Covering a Charged Helix and Its Neighboring Loop on FAD Synthase

The surface in question is a patch of FAD synthase, possibly one domain of the full protein. It combines charged helical side chains, both acidic and basic, with a loop that offers exposed backbone and a few greasy side chains. The binder is a nanobody, a single antibody domain that reaches its target mainly through three variable loops, CDR1, CDR2 and CDR3. Residues are numbered sequentially along each chain as shown, not by an antibody scheme.

Target, FAD synthase: MKKVIAFGTFDHFHAGHESYLRQARELGEHLTVIIARDETVERLKGRRPDYSERERRKAVMRSGIAERVVLGQHGDKYAVLLKYKPDVIALGYDQFAFTIRLKKFLIDNGMDAKIVRLEPYKPEVHKTSIIRTQKLAGLEQAV

Starting nanobody: EVQLVESGGGVVQPGGSLRLSCVASRIDVSKRSMAWYRQTPGNQRDWLATIFKGGSTSYADSVKGRFTVSRDNAKNTVYLQMNSLRPEDTALYYCRDLNSNYWGQGTLVTVSS

Predicted structure:
């Protein structure tokens, strides 16, 4: 069973987050999503997300795409890799700093996980295609 | 092109049961993660249940214990068994291939006396 792990904040869950998770899903048979803790986001970005870590976890769970959605560890953000021992680590295209420390962590711990960068969400849409998608997604609703 | 066709919707009394079917073509449902959603007018689609390609299942809290997702690989079909139906279950029900961005056309379920 090929295990995939993906990381993210997932504040204001939207189509871009969904595209990211679906791409990660395609890389294996089991997807675990790690939700950044509120305090971690505040430390790195200077403010807390608009939604709490539990609300953000719930939104990702309700997408139905992943088998496991868990909160990240306090402190060492890579500790979950030792716990879940993924075969594939999916990263967003813009997570460059995360990659540098991640490669060293994998080497230091004798882990053979493959790092895969995912494409950014590109709403390349033909009007016919948008109409069908929006009809199925409920055009009457605000996102 | 992937095609998903839902069927089995209809009118049922509260407390009743209904089984929805989603017949797929051009994909093998045994190798896909497949999900059910529903939509009421003026609202976005709500996720209900997923059957993952590994065979595990997951359910939204609102349907857990009442709905069961399953598949029949020989018929290339995914099912949603709905028990103990309530008026708030009235909706258009969709299946989705989670490995791609393909949806079915939907099947209407009405729960009313």
């Amino acid at each position: 069973m090929k295990k995939v792990i993906a990381f993210g904040t997932f504040d204001h869950f939207h189509a871009g987050h969904e595209s990211y998770l679906r791409q990660a899903r395609e890389l294996g048979e089991h997807l675990t999503v790690i939700i950044a803790r509120d305090e971690t986001v505040e430390r790195l970005k200077g403010r807390r997300p608009d939604y709490s870590e539990r609300e953000r976890r719930k939104a990702v769970m309700r997408s139905g795409i992943a088998e496991r959605v868990v909160l990240g560890q306090h402190g060492d953000k890579y500790a979950v890799l030792l716990k879940y021992k993924p075969d594939v680590i999916a990263l967003g295209y813009d997570q460059f700093a995360f990659t540098i420390r991640l490669k060293k962590f994998l080497i230091d711990n004798g882990m053979d996980a493959k790092i895969v960068r995912l494409e950014p969400y590109k709403p390349e849409v033909h009007k016919t295609s948008i109409i069908r998608t929006q009809k199925l997604a409920g055009l009457e609703q605000a996102v | 092109e992937v095609q998903l066709v839902e069927s089995g919707g209809g009118v049922v009394q509260p407390g009743g049961s209904l089984r929805l079917s989603c017949v797929a073509s051009r994909i093998d449902v045994s190798k896909r993660s497949m999900a059910w959603y529903r939509q009421t007018p003026g609202n976005q689609r709500d996720w209900l249940a997923t059957i993952f390609k590994g065979g595990s299942t997951s359910y939204a809290d609102s349907v857990k214990g009442r709905f069961t997702v399953s598949r029949d690989n020989a018929k290339n079909t995914v099912y949603l068994q709905m028990n103990s139906l309530r008026p708030e279950d009235t909706a258009l029900y969709y299946c989705r291939d989670l490995n791609s961005n393909y949806w079915g056309q939907g099947t209407l379920v009405t729960v009313s006396s």

No laboratory measurements enter here; structures and binding outcomes alike are computed predictions.

On the target, Glu18, Arg22, Arg25 and Glu26 lie in a helix, with Gly28 and Glu29 in a loop just after it. Met61, Arg62 and Ser63 are also helical, and Gly64, Ile65, Ala66 and Glu67 form a second loop. In the starting model, the binder's CDR2 residue Phe52 lies against Arg25, Ile65, Ala66 and Glu67, while Thr50 and Lys53 hydrogen-bond to the backbone of Gly64 and Gly28. In CDR3, Arg96 pairs with Glu18 but also sits near the like-charged Arg22. The framework residues Tyr37 and Trp47 meet the stretch from Arg62 to Gly64.

Each candidate below is compared with the baseline, the best design so far. At first that is the starting nanobody.

1. The first candidate carries the mutation Asn101 to Tyr in the binder's CDR3. Asn101 rests against the target's Arg22. What does a large aromatic ring do in its place? Prediction: the modelled interface deteriorates, and the baseline is kept. The model finds no reliable placement for Tyr101, so its contacts cannot explain the result. One inference is that the ring is too bulky for a spot that suits a small polar side chain.

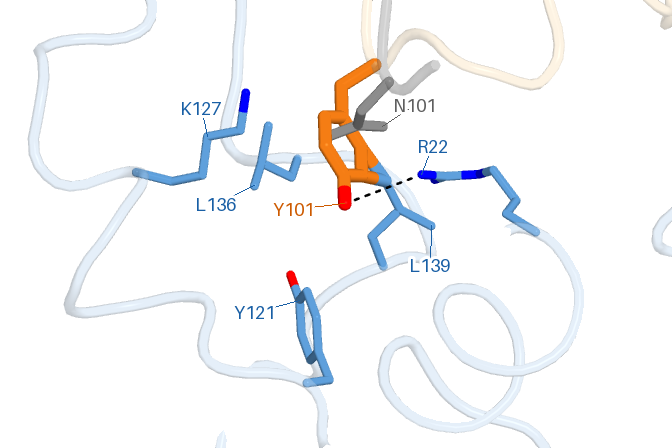
In this close-up of Asn101 to Tyr, the old side chain is gray, the new one orange, and the target's residues, including Arg22 and Tyr121, blue. The close-ups each come from a single predicted structure, whose polar contacts are dashed; only those that persist from model to model count as bonds in the text.

2. At the binder's CDR2 position 58, the mutation is Ser58 to Asn. Ser58 makes no steady contact with the target. Can a slightly longer polar side chain find a partner? Prediction: the candidate is more likely to bind, by the model, and becomes the baseline. The Asn58 side chain hydrogen-bonds to the backbone of the target's Ala66 and Glu67, and the binder's pose shifts. Asparagine's extra reach probably lets it use backbone that serine leaves alone.

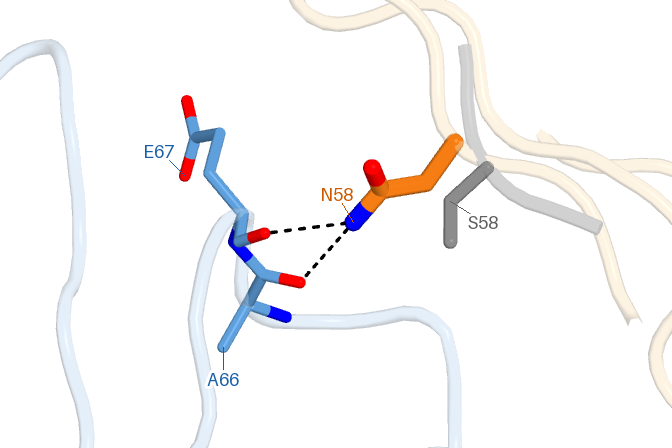
Close-up of Ser58 to Asn, with the target's Ala66 and Glu67.

3. With Asn58 in place, Asn101 to Tyr is tried on the new baseline. Asn101 still lies against the target's Arg22. Does the changed background alter the verdict on tyrosine? Prediction: the candidate is far less likely to bind, by the model, and the baseline stands. Tyr101 does keep the contact with Arg22, and the backbone of the binder's Leu98 gains a hydrogen bond to that same arginine. These contacts do not account for so large a loss; the cost of fitting a bulky ring is only a possible reason.

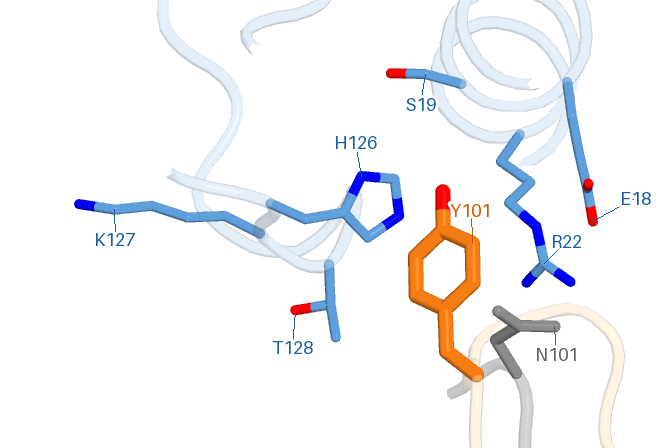
Close-up of Asn101 to Tyr in the Asn58 background, with target residues including Glu18, Ser19, Arg22 and His126.

4. The next mutation is Phe52 to Val in CDR2. Phe52 spreads over the target's Arg25, Ile65, Ala66 and Glu67. Is a smaller greasy side chain enough to hold that area? Prediction: the modelled interface deteriorates greatly, leaving the baseline unchanged. No dependable position emerges for Val52. Valine is hydrophobic too, but it is much smaller and has no aromatic ring, so it likely covers too little of this surface.

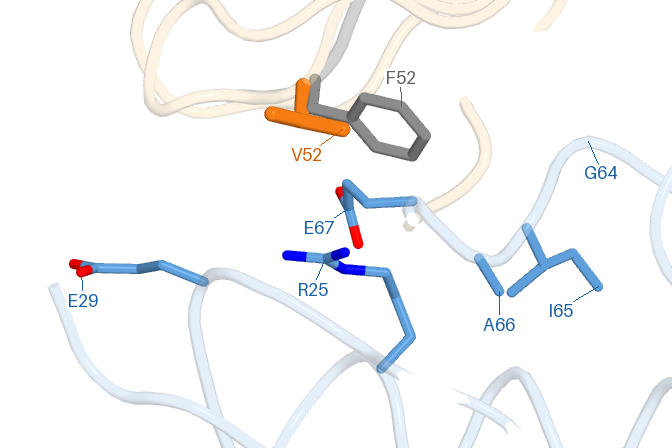
Close-up of Phe52 to Val, with target residues including Arg25, Ile65, Ala66 and Glu67.

5. Asn101 to Trp puts the largest natural side chain at the CDR3 position that touches the target's Arg22. Can sheer contact area pay off here? Prediction: by the model, this candidate is far less likely to bind, and it is set aside. Yet Trp101 touches more of the target than asparagine does: Glu18, Ser19, Arg22 and Tyr121. The backbones of the binder's Leu98 and Ser100 also gain hydrogen bonds to Arg22. The added contacts therefore do not explain the drop, though excessive bulk would fit the results for both aromatic residues tried here.

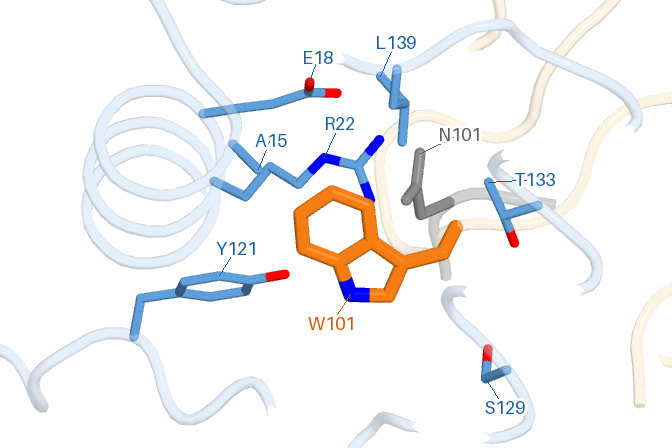
Close-up of Asn101 to Trp, with the old binder laid onto the new pose and target residues including Glu18, Arg22 and Tyr121.

6. In CDR3, the mutation Leu98 to Pro replaces a flexible hydrophobic side chain with a rigid ring. Leu98 sits against the target's Ile65. Does proline preserve that greasy contact? Prediction: the modelled interface deteriorates severely, so Leu98 remains in the baseline. The model cannot place Pro98 with confidence. Proline restricts the backbone, which may keep the loop from presenting a hydrophobic surface properly.

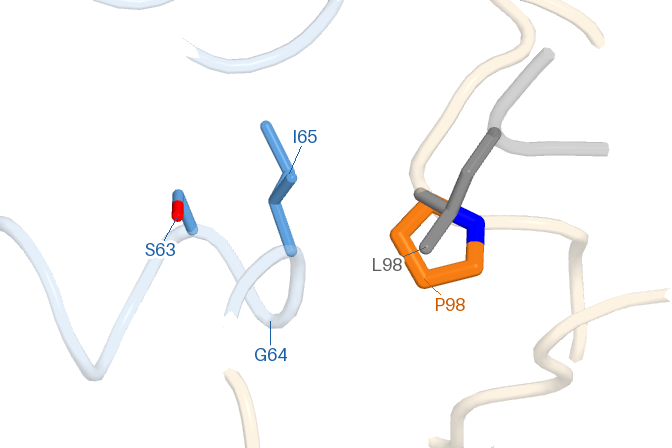
Close-up of Leu98 to Pro, with the target's Ser63, Gly64 and Ile65.

7. Now the mutation is Thr50 to Met in CDR2. The Thr50 side chain hydrogen-bonds to the backbone of the target's Gly64. Can a long hydrophobic side chain stand in for that polar link? Prediction: far less likely to bind, by the model; the baseline keeps Thr50. Met50 has no trustworthy modelled position. Methionine lacks threonine's hydroxyl group, so a lost hydrogen bond is a plausible cause.

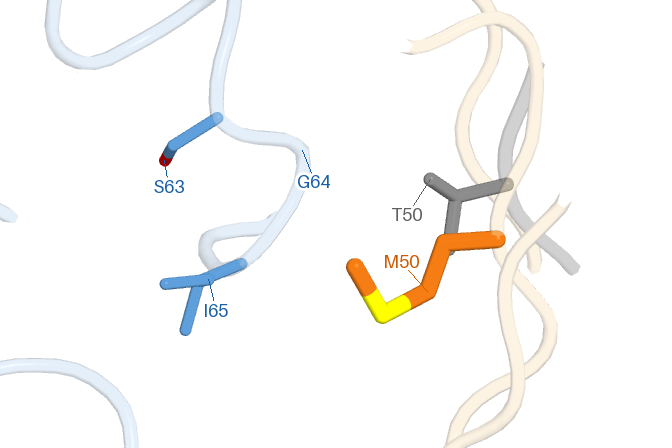
Close-up of Thr50 to Met, with the target's Ser63, Gly64 and Ile65.

8. Asn58 to Tyr revisits the CDR2 position where asparagine hydrogen-bonds to the backbone of the target's Ala66 and Glu67. Tyrosine also has a polar group, but on a large ring. Is it an adequate replacement? Prediction: a large deterioration of the modelled interface, and Asn58 stays. No firm placement is available for Tyr58. Its size may prevent it from fitting where the compact asparagine does.

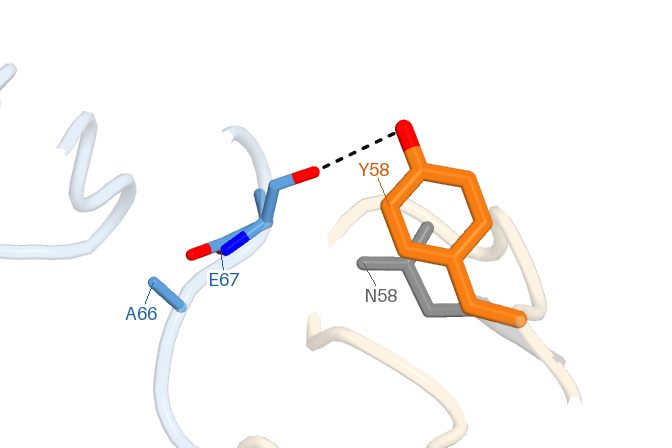
Close-up of Asn58 to Tyr, with the target's Ala66 and Glu67.

9. The mutation Phe52 to Ile returns to the CDR2 residue that covers the target's Arg25, Ile65, Ala66 and Glu67. Isoleucine is bulkier than valine but still not aromatic. Does the added size suffice? Prediction: the candidate is far less likely to bind, by the model, and is not carried forward. The position of Ile52 is again uncertain. The likely shortfall is the broad, flat face of phenylalanine, which isoleucine cannot supply.

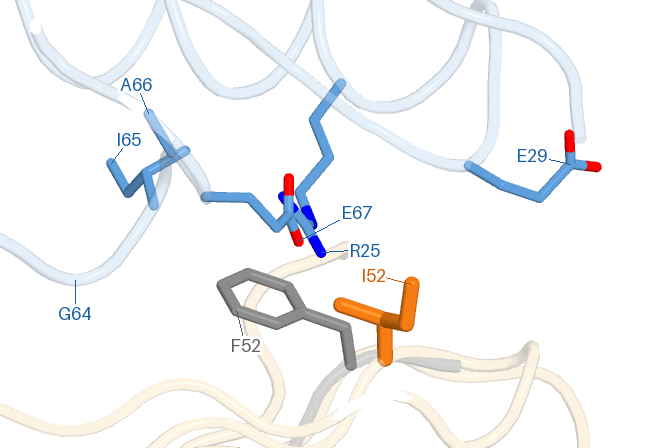
Close-up of Phe52 to Ile, with target residues including Arg25, Ile65, Ala66 and Glu67.

10. Thr50 to Ile keeps a branched side chain but removes the hydroxyl that serves the hydrogen bond to the backbone of the target's Gly64. Which matters more, the shape or the polar group? Prediction: the modelled interface deteriorates strongly, and the baseline is unchanged. Ile50 gets no secure placement. The result is consistent with a need for the hydroxyl, since isoleucine's side chain cannot form a hydrogen bond.

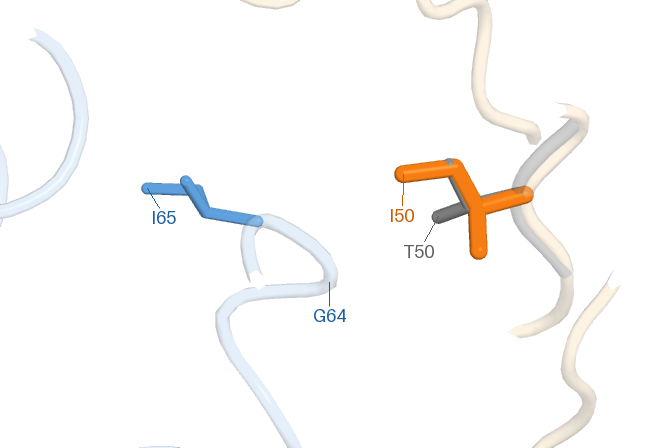
Close-up of Thr50 to Ile, with the variant laid onto the earlier design's pose and the target's Gly64 and Ile65.

11. Leu98 to Ile rearranges a hydrophobic side chain of the same size in CDR3. Leu98 lies against the target's Ile65. Can so subtle a change matter? Prediction: the modelled interface improves, and Ile98 enters the baseline. The pose shifts, and Ile98 now touches Arg22 as well as Ile65. Isoleucine's branching, closer to the backbone, may suit this spot better while keeping its greasy character.

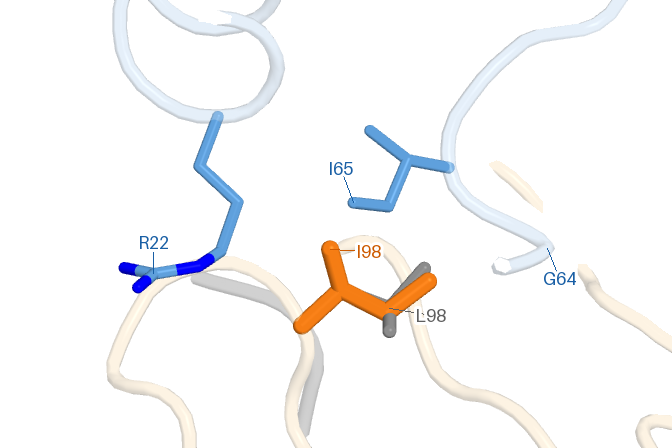
Close-up of Leu98 to Ile, with the target's Arg22, Gly64 and Ile65.

12. The mutation Thr50 to Val offers a side chain close to threonine in size and shape, without the hydroxyl. Thr50 still hydrogen-bonds to the backbone of the target's Gly64. Is the close match in shape enough? Prediction: far less likely to bind, by the model, so Thr50 is retained. Val50 cannot be placed reliably. Because valine resembles threonine so closely, the missing hydroxyl is the simplest inferred reason.

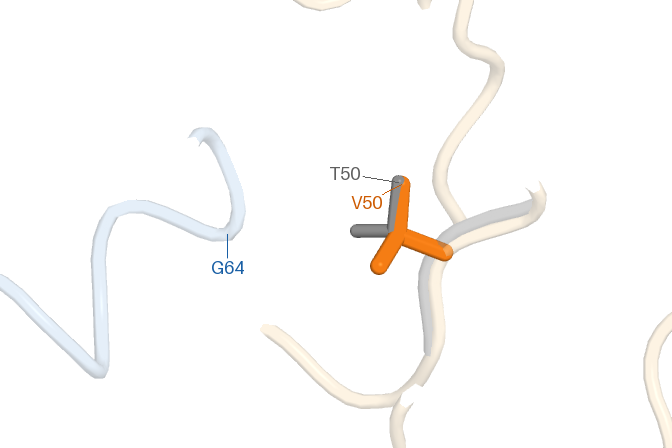
Close-up of Thr50 to Val, with the variant laid onto the earlier design's pose and the target's Gly64.

13. Asn99 to Gly strips a CDR3 residue of its side chain. Asn99 hydrogen-bonds to the target's Glu26 and lies against it. What happens when that partner is removed? Prediction: the candidate is more likely to bind, by the model, and becomes the baseline. Gly99 itself has only faint contact with Arg22 and Glu26. As the pose shifts, the binder's Arg32 forms a salt bridge with Glu26 and Lys53 hydrogen-bonds to the backbone of Gly28, while Ser33 loses its hydrogen bond to Arg25. Perhaps the smaller glycine leaves room for oppositely charged Arg32 to reach Glu26.

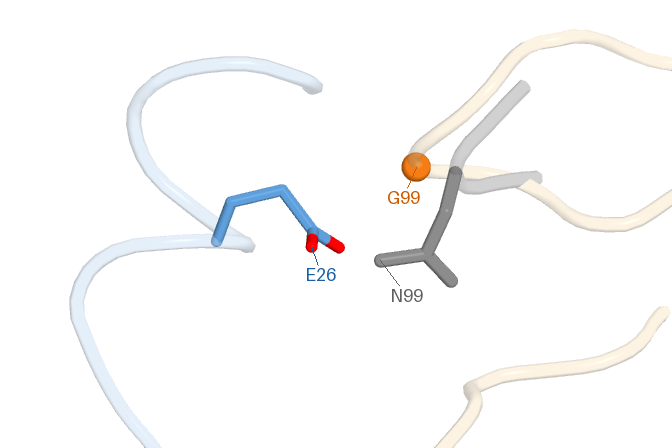
Close-up of Asn99 to Gly, with the target's Glu26.

14. Phe52 to Arg swaps the CDR2 aromatic ring for a long, positively charged side chain. Phe52 covers the target's Arg25, Ile65, Ala66 and Glu67. Could a charge do better, with Glu67 nearby? Prediction: the modelled interface deteriorates by a wide margin, and Phe52 stays. No clear position is found for Arg52. Repulsion from the like-charged Arg25 may contribute, along with the loss of the ring.

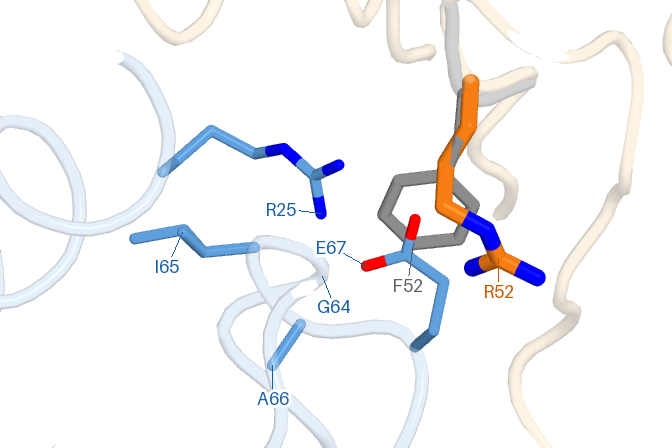
Close-up of Phe52 to Arg, with the variant laid onto the earlier design's pose and target residues including Arg25, Ile65 and Glu67.

15. Lys53 to Arg exchanges one positive side chain for another in CDR2. Lys53 hydrogen-bonds to the backbone of the target's Gly28 and rests against Glu29. Does arginine make more of the acidic neighbor? Prediction: the modelled interface is essentially unchanged, and the baseline keeps Lys53. Arg53 forms a salt bridge with Glu29, but the link to Gly28 is no longer seen. One contact may simply offset the other.

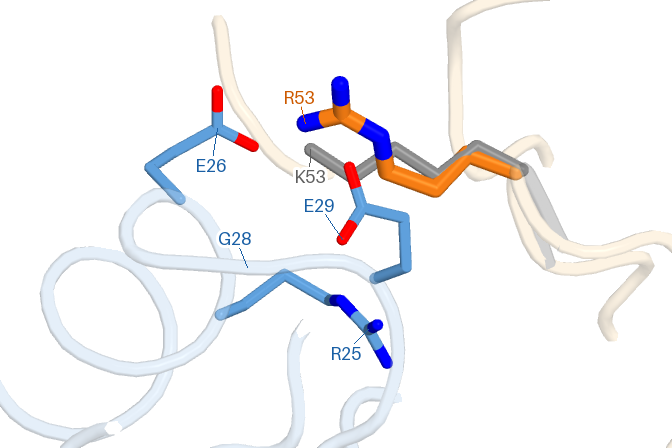
Close-up of Lys53 to Arg, with the old binder laid onto the new pose and the target's Arg25, Glu26, Gly28 and Glu29.

The best design overall is therefore the baseline that carries Ser58 to Asn, Leu98 to Ile and Asn99 to Gly. By the model, it is far more likely to bind than the starting nanobody, and its predicted interface is confident.

Final nanobody: EVQLVESGGGVVQPGGSLRLSCVASRIDVSKRSMAWYRQTPGNQRDWLATIFKGGSTNYADSVKGRFTVSRDNAKNTVYLQMNSLRPEDTALYYCRDIGSNYWGQGTLVTVSS

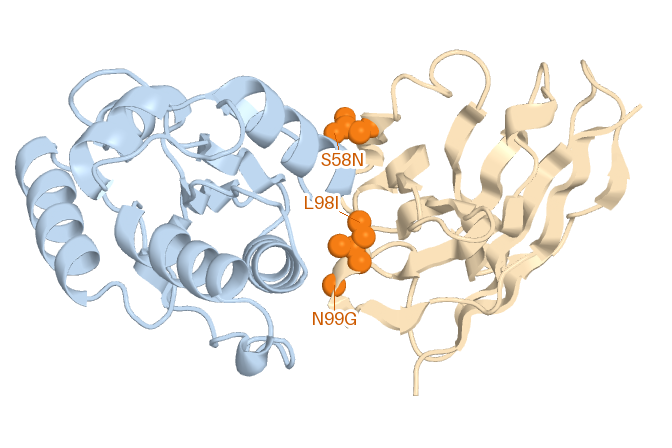
The whole final complex, with the target pale blue, the binder pale orange, and the side chains that differ from the start shown as orange spheres.

What this target wants from a binder, as far as the predictions favor anything, is a close match to its loop and a light touch near its helix. CDR2 carries much of the interface. Position 52 favors phenylalanine over the target's Arg25 and the loop from Ile65 to Glu67; valine, isoleucine and arginine all fare far worse. Position 50 favors threonine, whose hydroxyl can serve the backbone of Gly64; hydrophobic replacements should be avoided. Position 58 favors asparagine, which reaches the backbone of Ala66 and Glu67, over the smaller serine or the bulky tyrosine. Position 53 accepts either lysine or arginine near Glu29.

In CDR3, position 98 favors a branched hydrophobic side chain against Ile65, with isoleucine ahead of leucine and proline best avoided. Position 99 favors glycine over asparagine, possibly because Arg32 can then pair with Glu26, though the pose shifts at the same time. Position 101 favors a small polar asparagine beside Arg22; tyrosine and tryptophan fare worse even when they make contact, so more contact is not by itself a gain. Tyr37, Trp47 and Arg96 also touch the target in the final model, but no mutation tests them, so their importance remains open.